The target is 7,8-dihydroneopterin aldolase from Bacillota: MDRITLTGMEFFGYHGVLPEENKLGQRFVVDLVLELDLHQAGLNDDLNATINYAEVYQEVRELVEDAHKPMKTIEALAELIVSMLWTKYSMLEHITITVHKPGAPVAGVFRDVSVTLER

Our starting binder is a nanobody, numbered sequentially along its chain: DVQLVESGGGLVQPGGSLRLSCAASGFRVSRNHMGWFRQAPGKEREFIGAIAIPLGTLYYADSEQGRFTISRDNSKNTLYLQMNSLRPEDTAVYYCAKYDYSAKNFDDPDYVDYWGQGTLVTVSS

Folding the sequences together gives this model.
């Protein structure tokens, strides 16, 4: 399946279960794989036969950086982004999303925490 | 111009069955969280059930478990509510609902973007 990939979109967001996460914020990274038929866009140089990835970036940014309605879990944030994309972009056939929380306040030593959903 | 048009309401005897339809235009039923609510005279709008995107996951109010079934026909862009074993207390106006994509709780009408006009179901002997 043809795909549009947005990799390493970095945002500053307030999602988390802890009050200090909701107040102070932290870095989030989002990866998207958007599966759709791109044959017409490529064959005819047709902007209407594809998805505007600049718009997708801005839509994702609005959800991840929203300080007023933070999600408790990155699972819920990922589901919200998927629902937004699924509703707004009728050409989509499949979505893979990964939400990273590299600075997660966990008593442990690791490089990253992430959730991947396939929908 | 989003529109939801319910049909299939009417008078039915207790114990009977009825299938409600909700024809959608201006959006795809398959791409949106959709639901059914009802409102009896003098009461608040009551959640019946919902079908969620992208997987088609079904949610039903506890009180309606087993009697009502939500389905959709994506080729006709139509949502259905099959109601069985109807009782006089099921008498209400039945509403089709399209939720905002951010809906967390389908039983909360504040997440509904658009309502249909409603179709009256009367259950009477």
């Amino acid at each position: 399946m043809d795909r549009i990939t947005l990799t390493g979109m970095e945002f500053f967001g307030y999602h988390g279960v802890l009050p200090e996460e909701n107040k102070l914020g932290q870095r989030f990274v989002v990866d998207l794989v958007l599966e759709l038929d791109l044959h017409q866009a490529g064959l005819n140089d047709d902007l209407n036969a594809t998805i505007n990835y600049a718009e997708v970036y801005q839509e994702v940014r609005e959800l991840v950086e929203d300080a007023h309605k933070p999600m408790k879990t990155i699972e819920a944030l990922a589901e919200l982004i998927v629902s937004m994309l699924w509703t707004k972009y009728s050409m989509l056939e499949h979505i893979t999303i990964t939400v990273h929380k590299p600075g997660a306040p966990v008593a442990g030593v690791f490089r990253d925490v992430s959730v991947t959903l396939e929908r | 111009d989003v529109q939801l048009v319910e049909s299939g309401g009417g008078l039915v005897q207790p114990g009977g069955s009825l299938r409600l339809s909700c024809a959608a235009s201006g959006f795809r039923v398959s791409r949106n969280h959709m639901g059914w609510f009802r409102q009896a005279p003098g009461k608040e709008r009551e959640f019946i059930g919902a079908i969620a995107i992208p997987l088609g996951t079904l949610y039903y109010a506890d009180s309606e478990q087993g009697r009502f079934t939500i389905s959709r026909d994506n080729s006709k862009n139509t949502l259905y509510l099959q109601m069985n074993s109807l009782r006089p207390e099921d008498t209400a106006v039945y509403y089709c609902a399209k939720y905002d994509y951010s809906a967390k709780n389908f039983d909360d009408p504040d997440y509904v973007d658009y309502w249909g006009q409603g179709t009256l179901v009367t259950v009477s002997s």

Every structure and change in binding here is a computational prediction, not a measurement.

We begin with the binder mutant R31→K + K104→F, and the predicted effect on binding is unfavorable. In the starting binder, R31 of CDR1 rests against target W86 and S90 and hydrogen-bonds to the backbone of S90 and L92, while K104 of CDR3 meets target M71. The mutant cannot be placed reliably, so we cannot tell which substitution hurts.

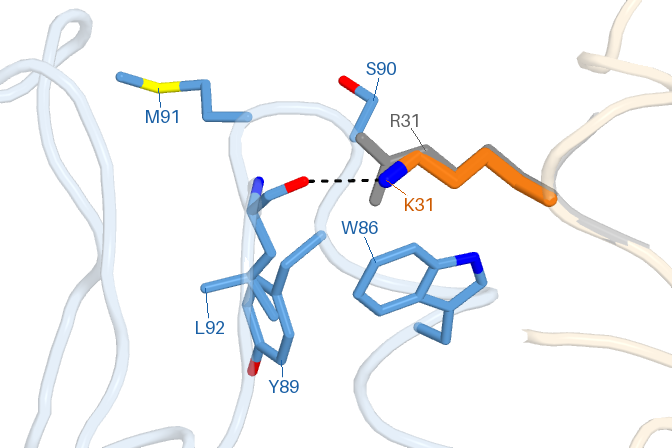
Binder R31→K, with the old side chain gray, the new one orange, and target residues including W86, S90 and L92 blue. Throughout, dashed lines are the polar contacts of just the one model drawn; the text goes by what most predictions agree on, which may be fewer bonds.

After A103→P + K104→F, predicted binding is better than at the start. Binder A103 had no stable contact, but proline lies against target E79, L80 and S83, and F104 reaches beyond target M71 to A76 and L80. Binder H33 and the Y101 backbone also gain hydrogen bonds to target S83, though Y101 loses its packing there. Covering more of this helix with nonpolar rings probably helps, and we carry both substitutions forward.

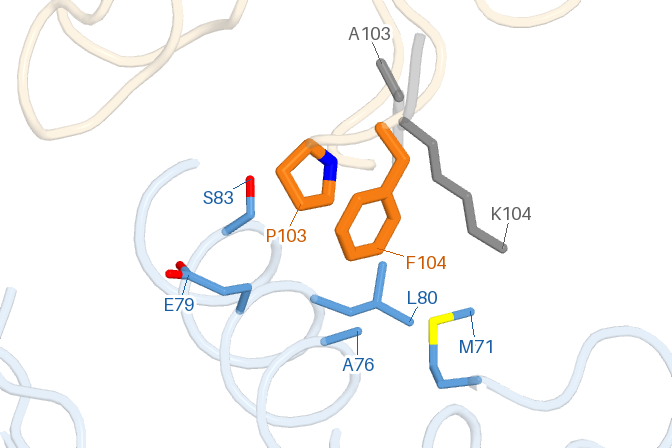
Binder A103→P + K104→F beside target M71, A76, E79, L80 and S83.

With P54→L + P103→A, modelled binding weakens sharply, and no dependable complex emerges. Binder P54, in CDR2, sat against target W86 and R119, and P103 against the helix. Proline restricts the backbone, so removing both may loosen two binding loops at once.

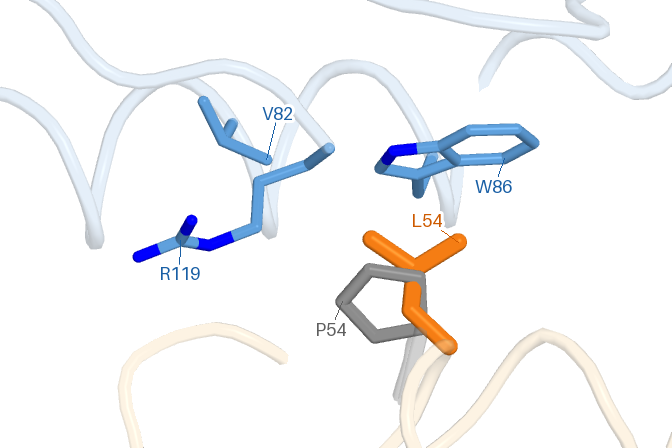
Binder P54→L beside target V82, W86 and R119.

When R31→F + Y101→T enters the best design so far, computed binding declines steeply. The new arrangement is uncertain, but phenylalanine cannot donate arginine's hydrogen bonds. Threonine also seems too small to cover target L63, L80, M84 and T87, where the binder's Y101 lay.

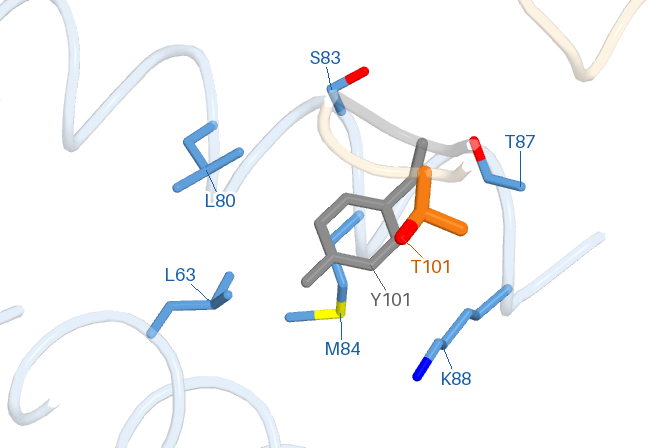
Binder Y101→T, overlaid on the earlier pose, with target L63, L80, M84 and T87.

Next, Y101→F + Y111→G is expected to strengthen the complex. Binder F101 covers the same largely hydrophobic patch, which may suit a ring without a hydroxyl, although the backbone hydrogen bond to target S83 is not seen here. Binder position 111 has no stable contact before or after, yet could act indirectly, so neither substitution gets sole credit. We keep both.

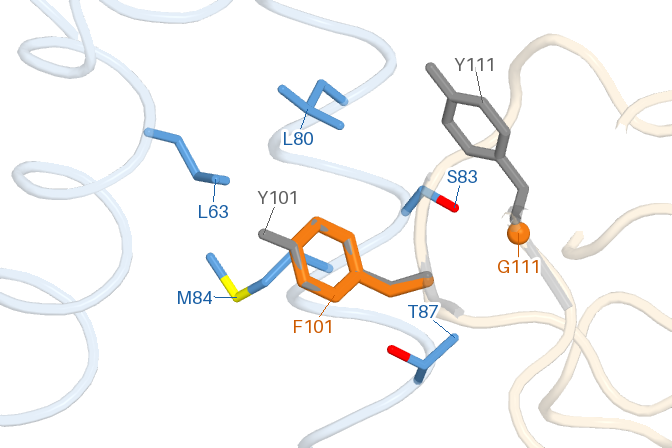
Binder Y101→F + Y111→G with target L63, L80, M84 and T87.

For R28→A + G56→D, the predicted effect is favorable, and this mutant becomes the best design so far. Neither position, in CDR1 and CDR2 respectively, holds a lasting contact before or after. Binder R31 gains a hydrogen bond to the backbone of target Y89, but the contacts do not explain how the substitutions help.

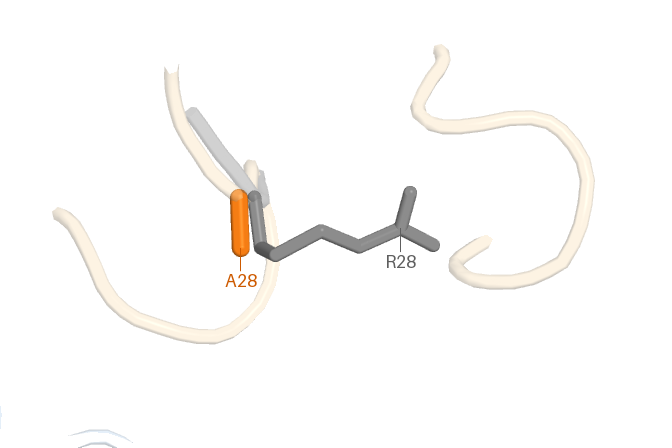
Binder R28→A, with no target residue near enough to draw.

After F101→Y + S102→P, computed binding is far worse than for the best design so far, with no trustworthy placement. Binder S102 only grazed target L80 and S83, next to an F101 backbone hydrogen bond to S83 that is present again in that design. Since tyrosine fitted at 101 earlier, I suspect the proline distorts the loop.

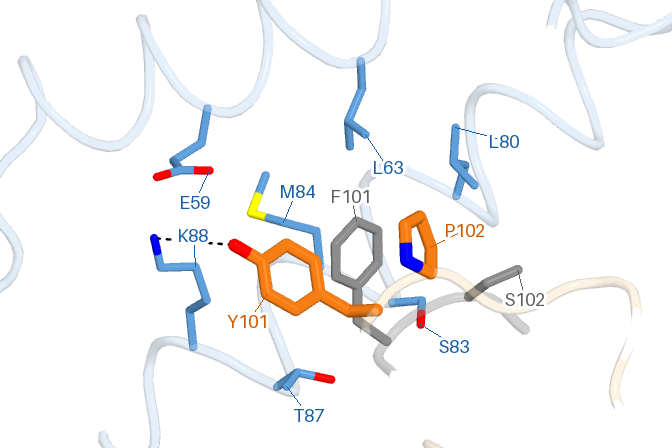
Binder F101→Y + S102→P near target L63, L80, S83 and M84.

With S30→T + R31→K, predicted binding weakens. Binder position 30 loses its faint touch on target W86. Lysine still lies against target W86 and S90, but keeps only the hydrogen bond to L92, losing those to T87, Y89 and S90. Positive charge alone appears insufficient: arginine's forked tip can reach several backbone carbonyls together.

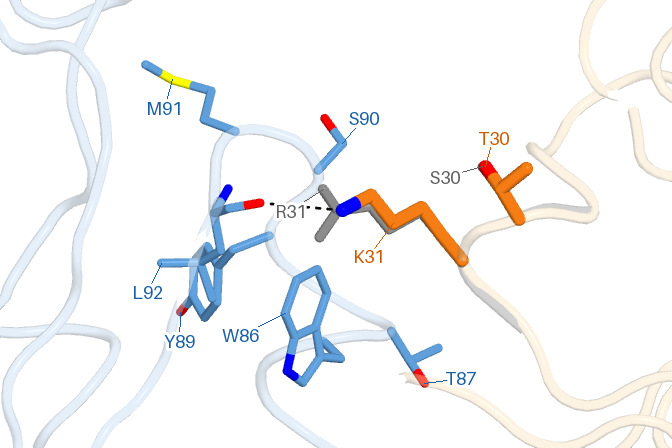
Binder S30→T + R31→K with target W86, T87, Y89, S90 and L92.

When we introduce H33→N + I53→H, modelled binding declines greatly. Binder position 33 gives up its hydrogen bond to target S83 and merely brushes it. Binder H53 stays against target W86 and adds hydrogen bonds to S83 and T87, while binder L55 leaves target R119. The new polar contacts apparently fail to repay those losses.

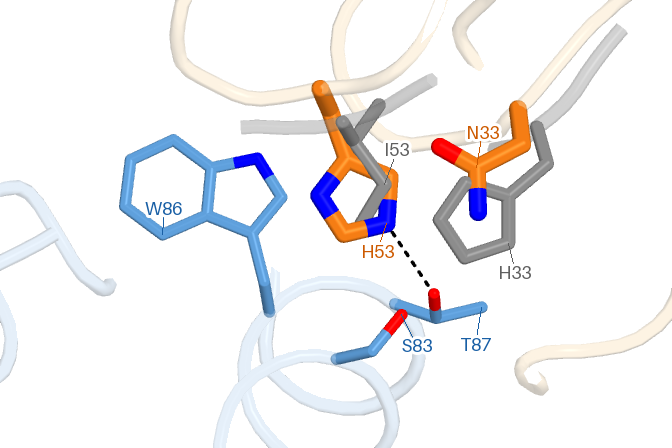
Binder H33→N + I53→H beside target S83, W86 and T87.

Now P54→I + F104→V is expected to weaken the complex severely, and its geometry is unresolved. Both replacements are hydrophobic, so shape probably matters. Isoleucine lacks proline's ring beside target W86 and R119, and valine may be too short to span target M71, A76 and L80.

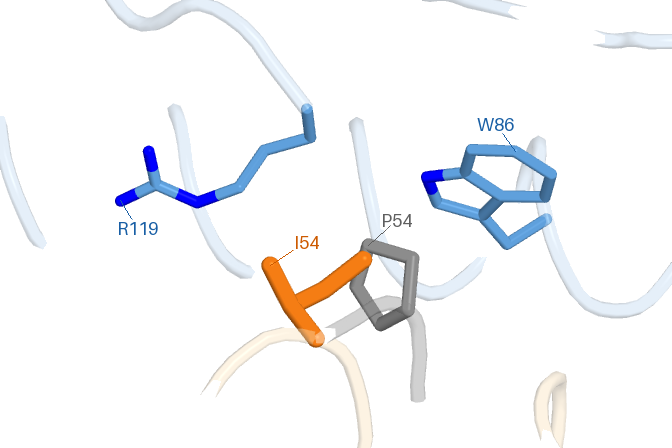
Binder P54→I with target W86 and R119.

For H33→Y + P54→Q, the computed effect is strongly unfavorable. Tyrosine may crowd target S83, histidine's hydrogen-bond partner, while glutamine brings a flexible polar chain to the W86 and R119 site. Without a credible bound structure, these remain guesses.

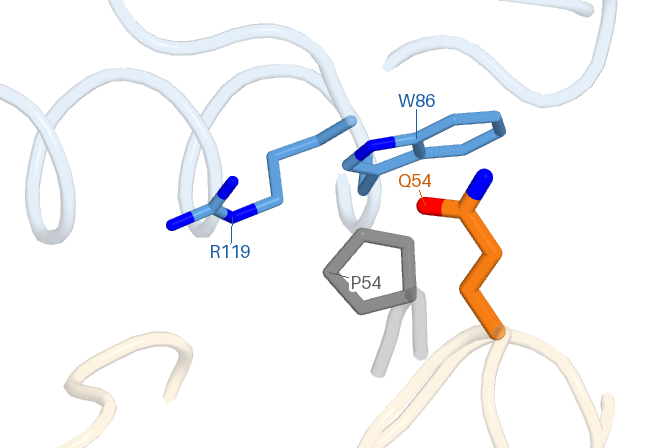
Binder P54→Q next to target W86 and R119.

After R31→F + F104→W, predicted binding falls far below the best design so far, and the binder's position is unclear. Arginine's side-chain hydrogen bonds to the target loop are no longer possible, and tryptophan may overfill the space by target M71, A76 and L80.

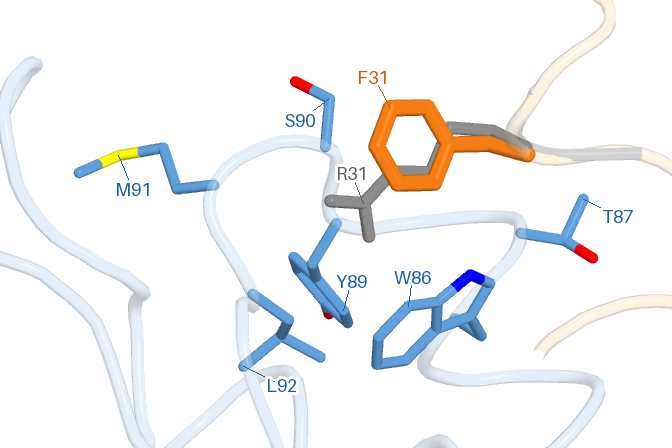
Binder R31→F, superimposed on the earlier pose, with target W86, Y89, S90 and L92.

With R31→Y + P54→W, modelled binding weakens drastically. Both original residues leaned on target W86, so aromatic replacements might seem attractive, yet no convincing complex results. Tyrosine's hydroxyl probably cannot replace arginine's network, and tryptophan may be too bulky for proline's place.

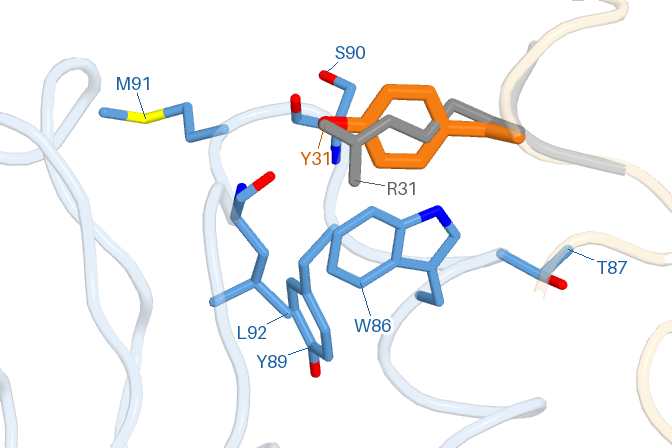
Binder R31→Y, laid over the earlier pose, with target W86, Y89, S90 and L92.

When F101→V + F104→W goes in, computed binding declines markedly, again without a reliable structure. The two binder phenylalanines shared target L80 and covered its neighbors. Shrinking one while enlarging the other plausibly spoils that fit, though their effects cannot be separated.

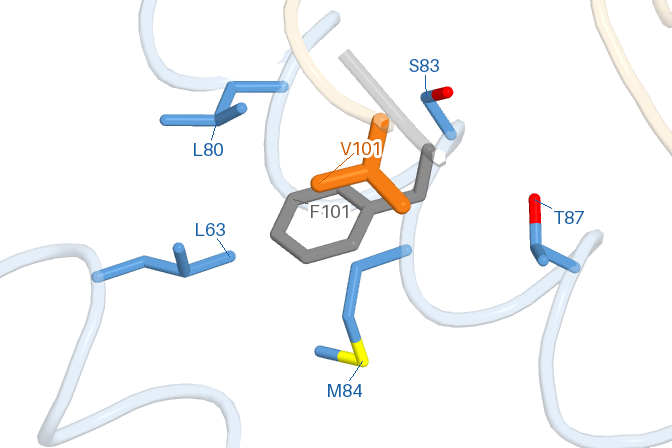
Binder F101→V beside target L63, L80, M84 and T87.

The mutant I53→M + P54→L is expected to give a much weaker complex. Binder I53 and P54 both rested on target W86, with P54 also reaching R119. The new contacts are uncertain, but two more flexible residues may cost CDR2 its shape even though it stays hydrophobic.

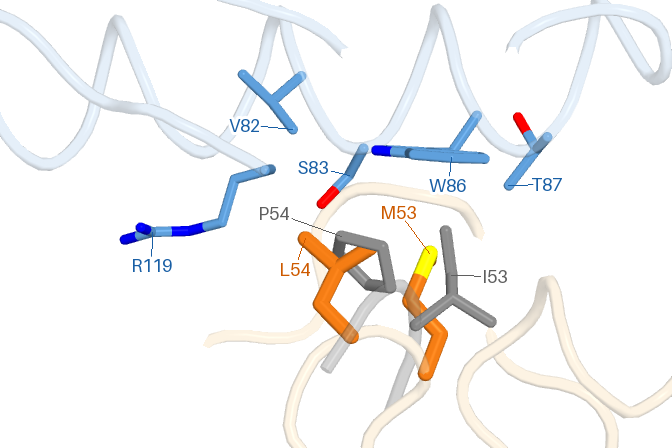
Binder I53→M + P54→L with target V82, S83, W86, T87 and R119.

For F101→Y + P103→A, the predicted effect is unfavorable. Binder Y101 retains target L63, L80 and M84 and leans on S83, but loses T87 and the backbone hydrogen bond. A103 gives up proline's contacts with target E79, L80 and S83. Elsewhere, binder P54 gains target V82, while binder R31 loses its bond to target Y89. Restoring these two starting residues seems to loosen the hold on the helix.

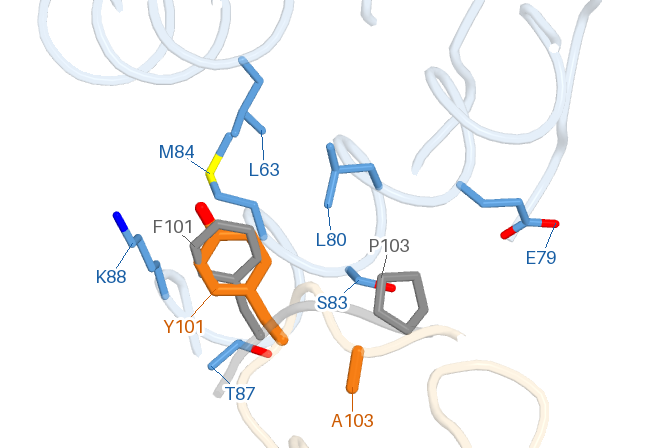
Binder F101→Y + P103→A near target L63, E79, L80, S83, M84 and T87.

The best design overall therefore carries R28→A + G56→D + Y101→F + A103→P + K104→F + Y111→G. It is predicted to bind far better than the start, with moderate confidence in its interface.

Here is its sequence: DVQLVESGGGLVQPGGSLRLSCAASGFAVSRNHMGWFRQAPGKEREFIGAIAIPLDTLYYADSEQGRFTISRDNSKNTLYLQMNSLRPEDTAVYYCAKYDFSPFNFDDPDGVDYWGQGTLVTVSS

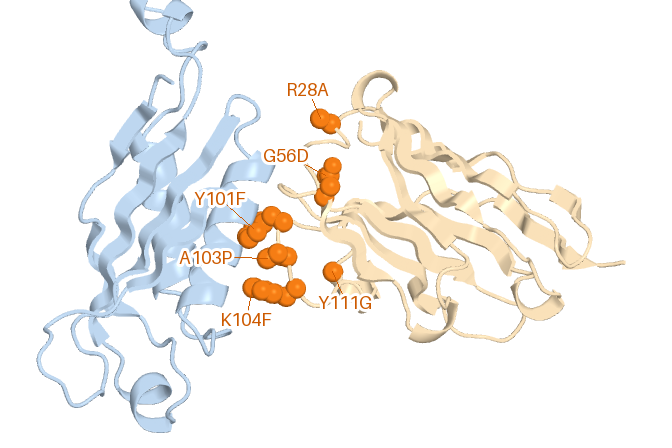
The final complex, with the target pale blue, the binder pale orange, and side chains that differ from the start as orange spheres.

So what does this target want? The predictions favor nonpolar rings across its helical face: binder F101 on target L63, L80, M84 and T87, P103 on target E79, L80 and S83, and F104 on target M71, A76 and L80. They favor hydrophobic I53, P54 and L55 in the binder around target W86 and R119. Polar anchors complete the interface, with binder R31 bonding to the target's loop backbone, and binder H33 and the F101 backbone bonding to target S83.

They disfavor mutants with lysine or aromatics at binder position 31, replacements at 33, 53 or 54, small side chains at 101, proline at 102, alanine at 103, or valine or tryptophan at 104. Because the substitutions all come in pairs, each of these preferences is an inference, best supported where it recurs, as it does for R31 and P54.